# Mutating a nanobody against DNA polymerase III subunit epsilon

## The starting design

The starting design is a 114-residue nanobody (VHH) modelled against a sequence from DNA polymerase III subunit epsilon. All structures and binding outcomes here come from computation, not measurement.

Target sequence: MDPELLSLLVTRTMPFGKYQGRLIADLPGPYLAWFARKGFPPGELGRLLALMLELDHNGLSSLLTPLRQSAGKPSDKSQGKPAGKSAGKSVGKP

Starting nanobody: QVQLVESGGGLVQAGGSLRLSCAASGSIDNILLSGWYRQAPGKQRELVAAIFYNGTTTYADSVKGRFTLSRDNAKNTVYLQMNSLKPEDTAVYYCNVLNDRFYWGQGTQVTVSS

Folding the sequences together gives this model.
């Protein structure tokens, strides 16, 4: 497993779905659990979602706080309209 | 598989010190983080300290300035130096590592008497 995967949780965003544009680390636990029941996407996204669920299941999501500070990317929770739907949708984020 | 061996717990008077050790063995090539957690009777398990693969450390506010986490990569061991111990620090202390999943030690008792 790539050791940098933890840092990717606080830098990569969800590329589709209800929470498109939200950091993987900010996805709700029930949403992550839904992927576990239906199947994680293939590739890096699936690994990130699974890792994030592992942290969430163990109550250890707060371990990501120092990595958020290093990355300089606090969660960008848009207000007003549903979060994660900023202008347009440029899909293709990693 | 990862096996963890905790040691260093015991009984100590308030103001005293203990040093906990957690030695990891097995499939340890890609450990993402290692940490110490504690659980007092009737309470939820809480983070004490953790160290990431890149050396970044984090501490619970209740132990900052008193506890120091360090790592010896040659021995695959993390240490928790606990100074200025208080009765509130009494708990079972667990180490863990994250590789493909979390692996937990069996725990070591720390008891701080007033």
């Amino acid at each position: 497993m790539d050791p940098e995967l933890l840092s990717l949780l606080v830098t990569r965003t969800m590329p589709f779905g209800k929470y498109q544009g939200r950091l993987i680390a900010d996805l709700p636990g029930p949403y992550l659990a839904w992927f576990a029941r239906k199947g994680f996407p293939p590739g890096e996204l699936g690994r990130l979602l699974a890792l994030m669920l592992e942290l969430d299941h163990n109550g250890l999501s707060s371990l990501l706080t120092p990595l958020r500070q290093s990355a300089g990317k606090p969660s960008d929770k848009s207000q007003g309209k549903p979060a994660g739907k900023s202008a347009g949708k440029s899909v293709g984020k990693p | 598989q990862v096996q963890l061996v905790e040691s260093g717990g015991g009984l100590v008077q308030a103001g005293g010190s203990l040093r906990l050790s957690c030695a990891a063995s097995g499939s340890i090539d890609n450990i993402l983080l290692s940490g110490w957690y504690r659980q007092a009777p009737g309470k939820q398990r809480e983070l004490v300290a953790a160290i990431f693969y890149n050396g970044t450390t984090t501490y619970a506010d209740s132990v900052k300035g008193r506890f120091t986490l360090s790592r010896d990569n040659a021995k695959n061991t993390v240490y928790l130096q606990m100074n200025s111990l208080k009765p509130e620090d009494t708990a079972v202390y667990y180490c863990n590592v994250l590789n493909d999943r979390f692996y937990w030690g069996q725990g070591t008792q720390v008891t701080v008497s007033s």

Residues are numbered sequentially along each chain, without an antibody numbering scheme.

The nanobody covers a largely hydrophobic site formed by the target's N-terminal loop and nearby helices. Its Leu32 (CDR1) and Tyr53 (CDR2) meet the N-terminal end, while Phe52 (CDR2) lies across target Leu6, Leu63, Pro66 and Leu67. In CDR3, Leu98, Arg101 and Phe102 line the target helix running from Leu51 to Asn58. The nanobody's framework also takes part, with Tyr37 and Trp104 against target Leu60, and Leu47 against target Leu63.

Each trial mutates the reference, meaning the best design so far, and is compared with it.

## Trial 1: L32V and F52W

Binder Leu32 rests on target Met1, Pro3, Leu6 and Leu51, and binder Phe52 on target Leu6, Leu63, Pro66 and Leu67. Following L32V and F52W, the complex is predicted to be less stable, and the reference stands. The variant cannot be placed reliably on the target. Valine may be too short or tryptophan too bulky, but the trial does not separate them.

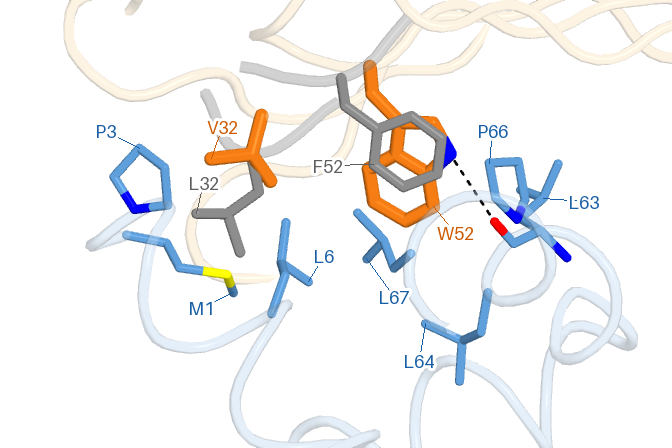
F52W and L32V near target Met1, Pro3, Leu6, Leu63 and Leu67, with old side chains gray, new ones orange and target residues blue. Throughout, dashed lines are the polar contacts of just the one model drawn; the text goes by what most predictions agree on, which may be fewer bonds.

## Trial 2: L33Q and L98I

Binder Leu33 touches target Leu63, and binder Leu98 touches target Leu51. Under L33Q and L98I, the modelled interface becomes weaker, so neither is kept. Again no dependable binding geometry emerges. A polar amide beside a leucine, or branching close to the CDR3 backbone, could disturb the fit.

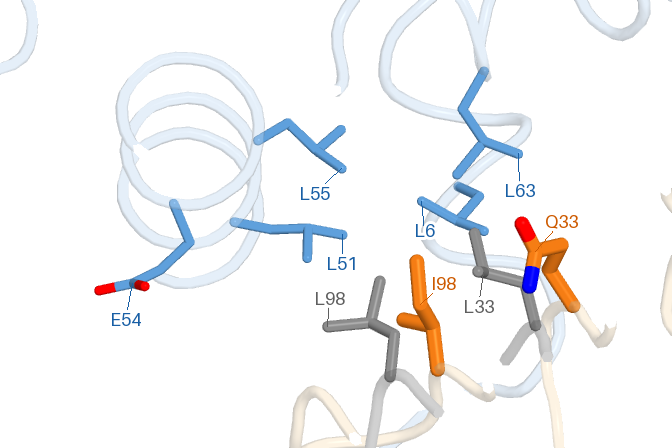
L98I and L33Q with target Leu6, Leu51, Glu54, Leu55 and Leu63.

## Trial 3: N30S and F102V

Binder Asn30 grazes target Met1 and Pro3. Binder Phe102 contacts target Glu54, Leu55, Asn58 and Leu60, and its backbone hydrogen-bonds to Glu54. The N30S and F102V pair is predicted to enhance affinity and enters the reference.

Ser30 hydrogen-bonds to the target's Met1 backbone, while Val102 gives up Leu55 but retains the other interactions. Binder Ala50 gains target Leu63, although binder Leu32 loses Leu51 and Tyr53 loses Glu4. The aromatic ring at 102 appears dispensable, and either mutation could supply the gain.

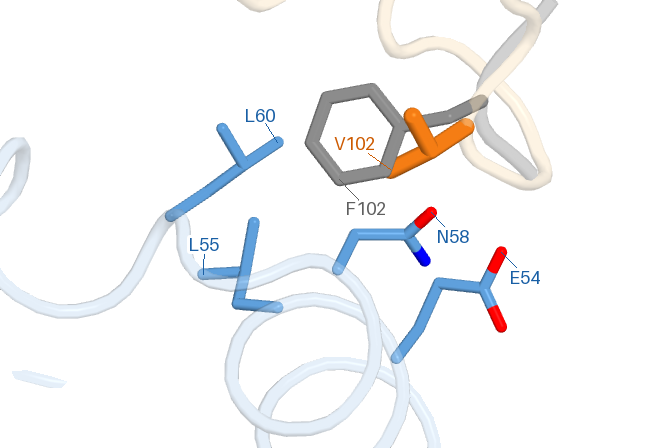
F102V with target Glu54, Leu55, Asn58 and Leu60.

## Trial 4: F52Y

Binder Phe52 lies against target Leu6, Leu63, Pro66 and Leu67. The predicted effect of F52Y is favorable for binding, and the mutation is carried forward.

Tyr52 stays on target Leu63 and Leu67, loses Leu6 and Pro66, and hydrogen-bonds to the Leu63 backbone. Binder Leu32 regains target Leu51, and binder Leu33 reaches Leu6. The hydroxyl probably anchors the ring to a main-chain partner that phenylalanine cannot use.

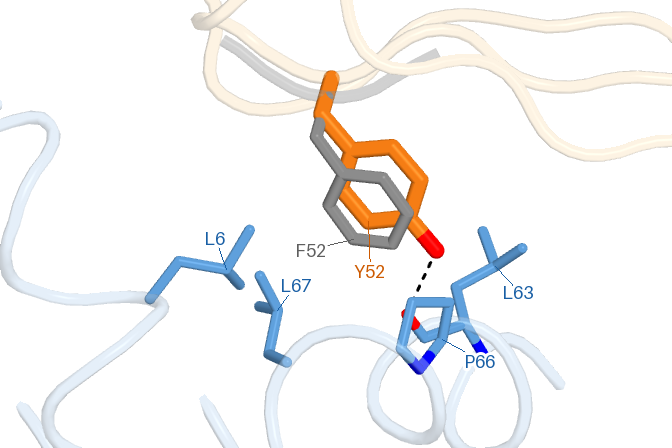
F52Y with target Leu6, Leu63, Pro66 and Leu67.

## Trial 5: L33I and V102L

Binder Leu33 contacts target Leu6 and Leu63, and binder Val102 sits against target Glu54, Asn58 and Leu60. With L33I and V102L, the nanobody is expected to bind much more loosely, and both are discarded.

The new residues keep the same partners, but binder Ala50 leaves target Leu63 and binder Trp104 loses a hydrogen bond to target Asn58. The altered branching may displace these neighbours, though the contacts hardly explain so large a drop.

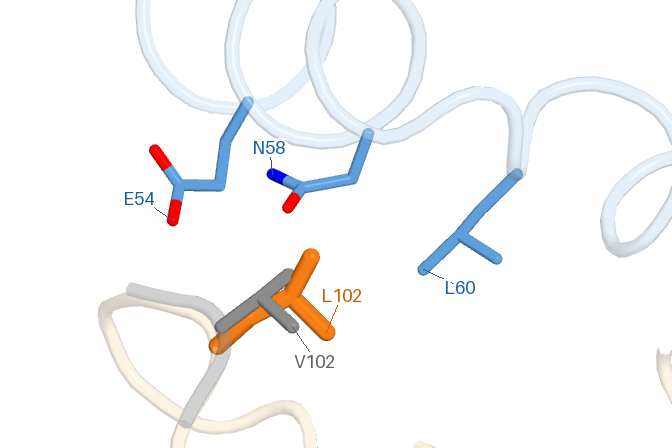
V102L with target Glu54, Asn58 and Leu60.

## Trial 6: N54R, T56L and N99L

Binder Asn54 and Thr56 have no consistent partners, and binder Asn99 only brushes target Met1 and Leu51. Predicted binding improves with N54R, T56L and N99L, and all three join the reference.

Arg54 forms a salt bridge with target Glu4. Leu56 lightly touches target Pro66 and Leu67, and Leu99 grazes Met1. Binder Asp29 gains a hydrogen bond to the Met1 backbone, while Leu33 loses target Leu6. Pairing charges at the edge of the site is a plausible reason for the gain, but its share is not isolated.

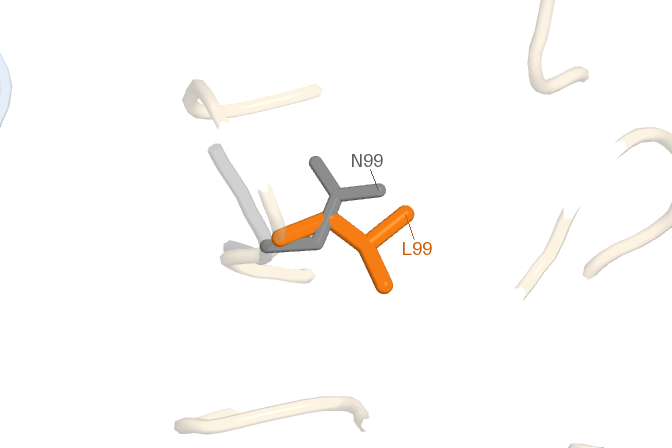
N99L, with no target residue close enough to be drawn.

## Trial 7: Y52F

Binder Tyr52 contacts target Leu63 and Leu67 and hydrogen-bonds to the Leu63 backbone. Following Y52F, the computed complex is less stable, so tyrosine stays. Phe52 meets the same leucines without the hydrogen bond. Together with trial 4, this points to the hydroxyl as tyrosine's advantage.

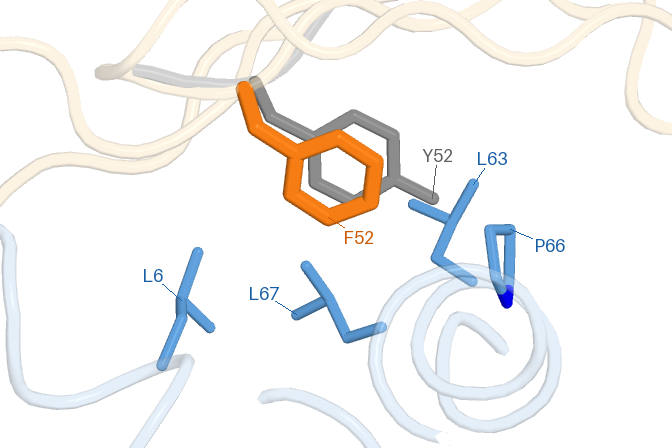
Y52F with target Leu6, Leu63, Pro66 and Leu67.

## Trial 8: L32H and L33P

Binder Leu32 covers target Met1, Pro3 and Leu51, and binder Leu33 meets target Leu63. Under L32H and L33P, the predicted interface becomes much weaker, and the reference is unchanged.

His32 retains only a faint contact with target Met1, and Pro33 shifts to Met1 and Leu6. Binder Thr58 and Leu98 gain contacts, but Asp29 loses its hydrogen bond, and Leu47 and Ala50 leave target Leu63. Histidine probably suits the nonpolar patch poorly, and proline may distort CDR1.

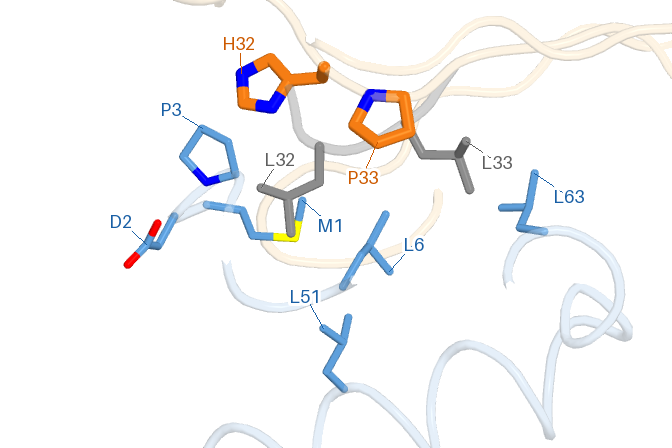
L32H and L33P with target Met1, Pro3, Leu6, Leu51 and Leu63.

## Trial 9: S30Y and L33F

Binder Ser30 now just grazes target Met1, while binder Leu33 rests on target Leu63. S30Y with L33F is predicted to reduce affinity and is not retained.

Tyr30 lies on target Met1 and Pro3, and Phe33 keeps Leu63. Binder Thr58 gains target Pro66, while Leu47 and Ala50 lose Leu63. The two rings may crowd CDR1, although the contacts give no clear cause.

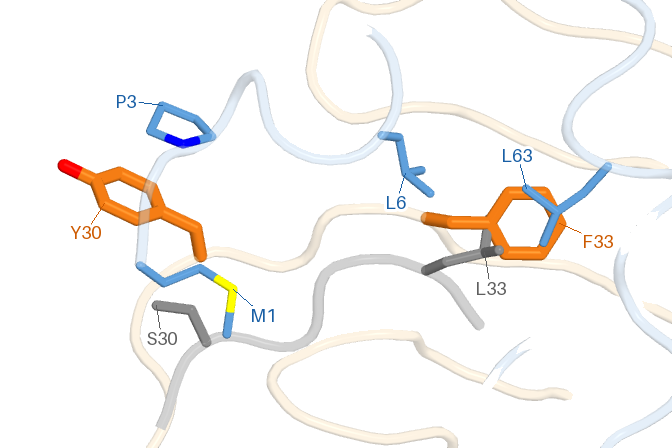
L33F and S30Y with target Met1, Pro3, Leu6 and Leu63.

## Trial 10: Y52W, L99I and R101T

Binder Tyr52 engages target Leu63 and Leu67, Leu99 brushes target Met1, and Arg101 lies along target Glu54. The computed effect of Y52W, L99I and R101T is strongly unfavorable for binding, and the set is dropped.

The variant has no reliable placement, as with the earlier tryptophan at 52. The larger ring lacks the hydroxyl and may not fit, but it is accompanied by other mutations both times.

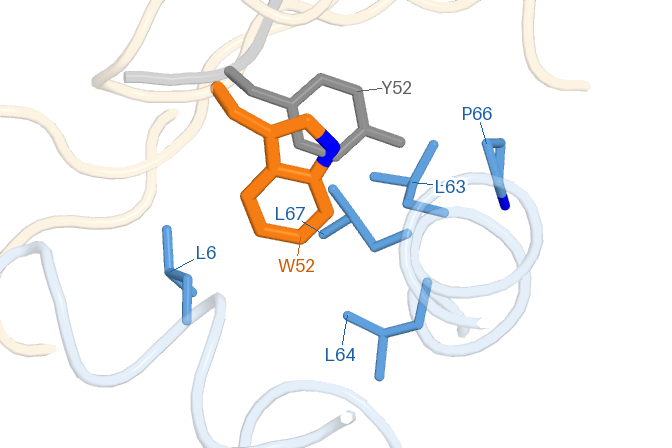
Y52W with target Leu6, Leu63, Leu64, Pro66 and Leu67.

## Trial 11: L33A and D100A

Binder Leu33 contacts target Leu63, and binder Asp100 skims target Met1. With L33A and D100A, the nanobody is expected to bind more tightly, and this variant becomes the reference.

Ala33 lightly touches target Leu6 and Leu63, and Ala100 grazes Met1 and Glu54. Binder Thr58 gains target Pro66 and Leu98 gains Leu55, while Leu47 and Ala50 lose Leu63. A small residue at 33 may let the surfaces settle together, and removing Asp100 may relieve repulsion from target Glu54.

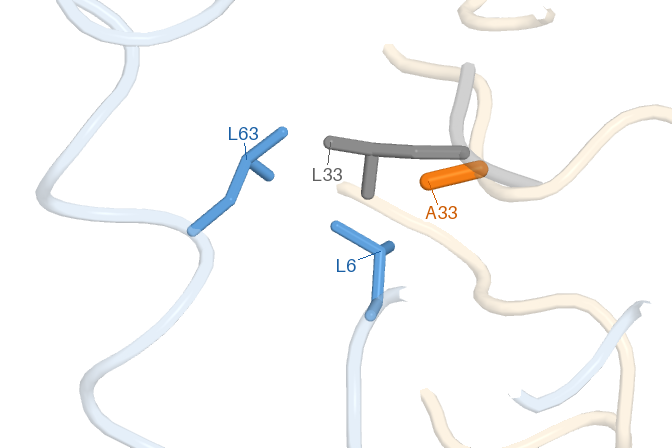
L33A with target Leu6 and Leu63.

## Trial 12: L32P and Y53W

Binder Leu32 spans target Met1, Pro3, Leu6 and Leu51, and binder Tyr53 rests on target Pro3. Predicted binding worsens sharply with L32P and Y53W, and the reference holds.

Pro32 falls short of target Leu51. Trp53 adds target Glu4, but binder Arg54 no longer packs against that residue, and binder Leu98 loses Leu51. Uncovering Leu51 and crowding Arg54 could each contribute.

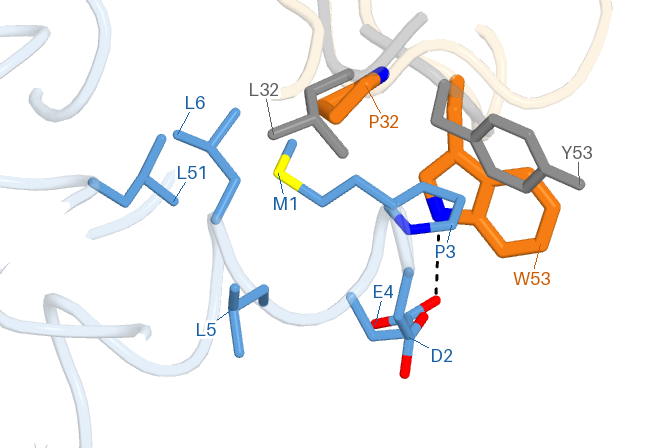
L32P and Y53W with target Met1, Pro3, Glu4, Leu6 and Leu51.

## Trial 13: A100V and R101N

Binder Ala100 grazes target Met1 and Glu54, and binder Arg101 contacts Glu54. Following A100V and R101N, the modelled complex is less stable, so neither is adopted.

Val100 presses on target Met1 and Asn101 still meets Glu54, but binder Tyr52 loses its contact with target Leu6. Removing a positive charge beside the glutamate may outweigh the added packing.

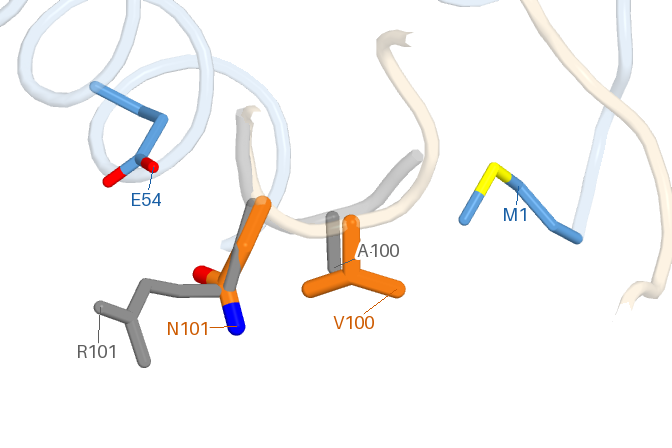
A100V and R101N with target Met1 and Glu54.

## Trial 14: Y53M and A100I

Binder Tyr53 lies on target Pro3, and binder Ala100 skims target Met1 and Glu54. Under Y53M and A100I, the interface is predicted to weaken, and both are set aside.

Met53 keeps target Pro3, Ile100 only brushes Leu5, Leu51 and Glu54, and binder Leu32 loses Pro3. An aromatic ring may cover the proline better than a flexible chain does, or isoleucine may be too bulky at 100.

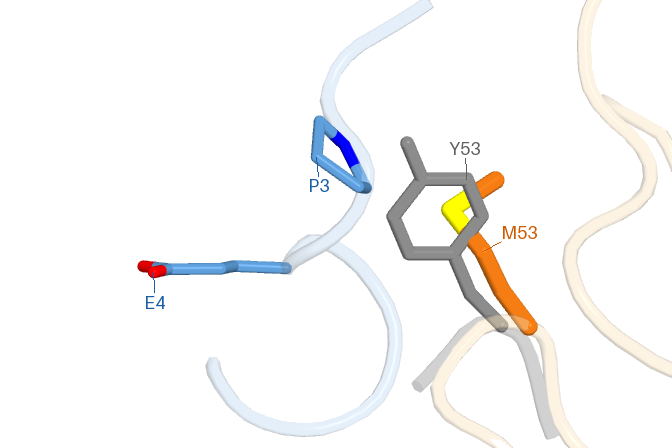
Y53M with target Pro3 and Glu4.

## Trial 15: D29S and L99Y

Binder Asp29 has no consistent partner in this reference, and binder Leu99 grazes target Met1 and Leu51. D29S with L99Y lowers the predicted affinity and is not kept. Both positions remain as peripheral as before, and binder Leu32 gains target Leu5. These contacts do not explain the decline.

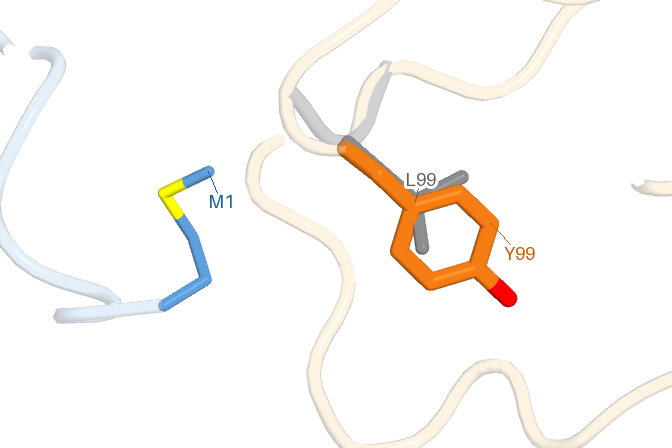
L99Y with target Met1.

## Trial 16: L98A, R101I and V102I

Binder Leu98 contacts target Leu6, Leu51 and Leu55, Arg101 meets target Glu54, and Val102 meets target Glu54, Asn58 and Leu60. The predicted effect of L98A, R101I and V102I is strongly unfavorable, leaving the reference in place.

Ala98 no longer holds any target residue. Ile101 and Ile102 keep the existing partners, and Ile102 adds target Leu55. Binder Ser30 gains target Pro3 and Leu32 gains Leu5, while Tyr52 loses Leu6. A gap among the target's leucines is a likely cause, possibly compounded by the lost charge at 101.

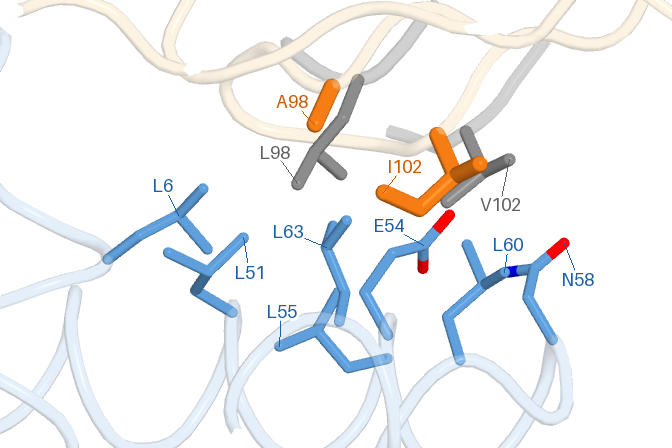
V102I and L98A with target Leu6, Leu51, Glu54, Leu55, Asn58 and Leu60.

## Trial 17: I31A, T57I and T58I

Binder Ile31 and Thr57 make no lasting target contact, and binder Thr58 touches target Pro66. With I31A, T57I and T58I, the nanobody is expected to bind more loosely, and none is carried forward.

Ala31 and Ile57 stay off the target, and Ile58 keeps Pro66. Binder Asn96 gains target Leu60, while Arg101 loses Glu54. The contacts leave the cause unclear, and it may lie in loop shape.

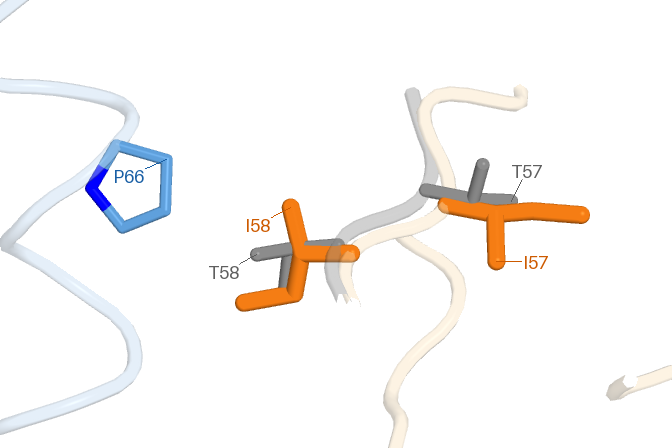
T58I and T57I with target Pro66.

## The final design

The best design is the trial 11 variant, which carries N30S, L33A, F52Y, N54R, T56L, N99L, D100A and F102V. It is predicted to bind far better than the starting nanobody, and its interface is modelled with confidence.

Final nanobody: QVQLVESGGGLVQAGGSLRLSCAASGSIDSILASGWYRQAPGKQRELVAAIYYRGLTTYADSVKGRFTLSRDNAKNTVYLQMNSLKPEDTAVYYCNVLLARVYWGQGTQVTVSS

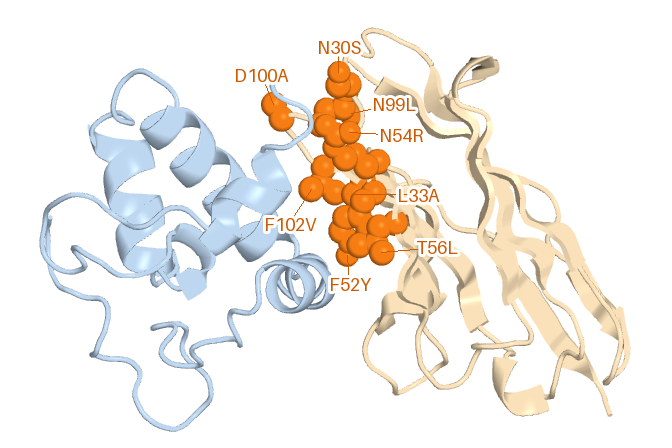
The final complex, with the target pale blue, the binder pale orange and side chains that differ from the start as orange spheres.

## What the target wants from a binder

The predictions favor a hydrophobic centre, with binder Leu32 over target Met1, Pro3, Leu6 and Leu51, and binder Leu98 against target Leu6, Leu51 and Leu55. The clearest preference is tyrosine at 52, whose ring lies among target Leu6, Leu63 and Leu67 and which hydrogen-bonds to the Leu63 backbone. It is the only choice tested in isolation.

Around this centre, the predictions favor arginines at 54 and 101 facing target Glu4 and Glu54, Tyr53 on target Pro3, and alanines at 33 and 100. A compact Val102 sits against target Asn58 and Leu60 while its backbone bonds to Glu54. Binder Thr58 covers target Pro66, and framework Tyr37 and Trp104 cover Leu60, with Trp104 also hydrogen-bonding to Asn58.

Subject to the uncertainty of combined mutations, the predictions argue against replacing Leu32, Leu98 or Arg101, placing proline at 32 or 33, or using tryptophan at 52. They also disfavor adding bulk at 33, 100 or 102. Overall, they favor side chains sized to fit among the target's leucines, with hydrogen bonds and complementary charges around them.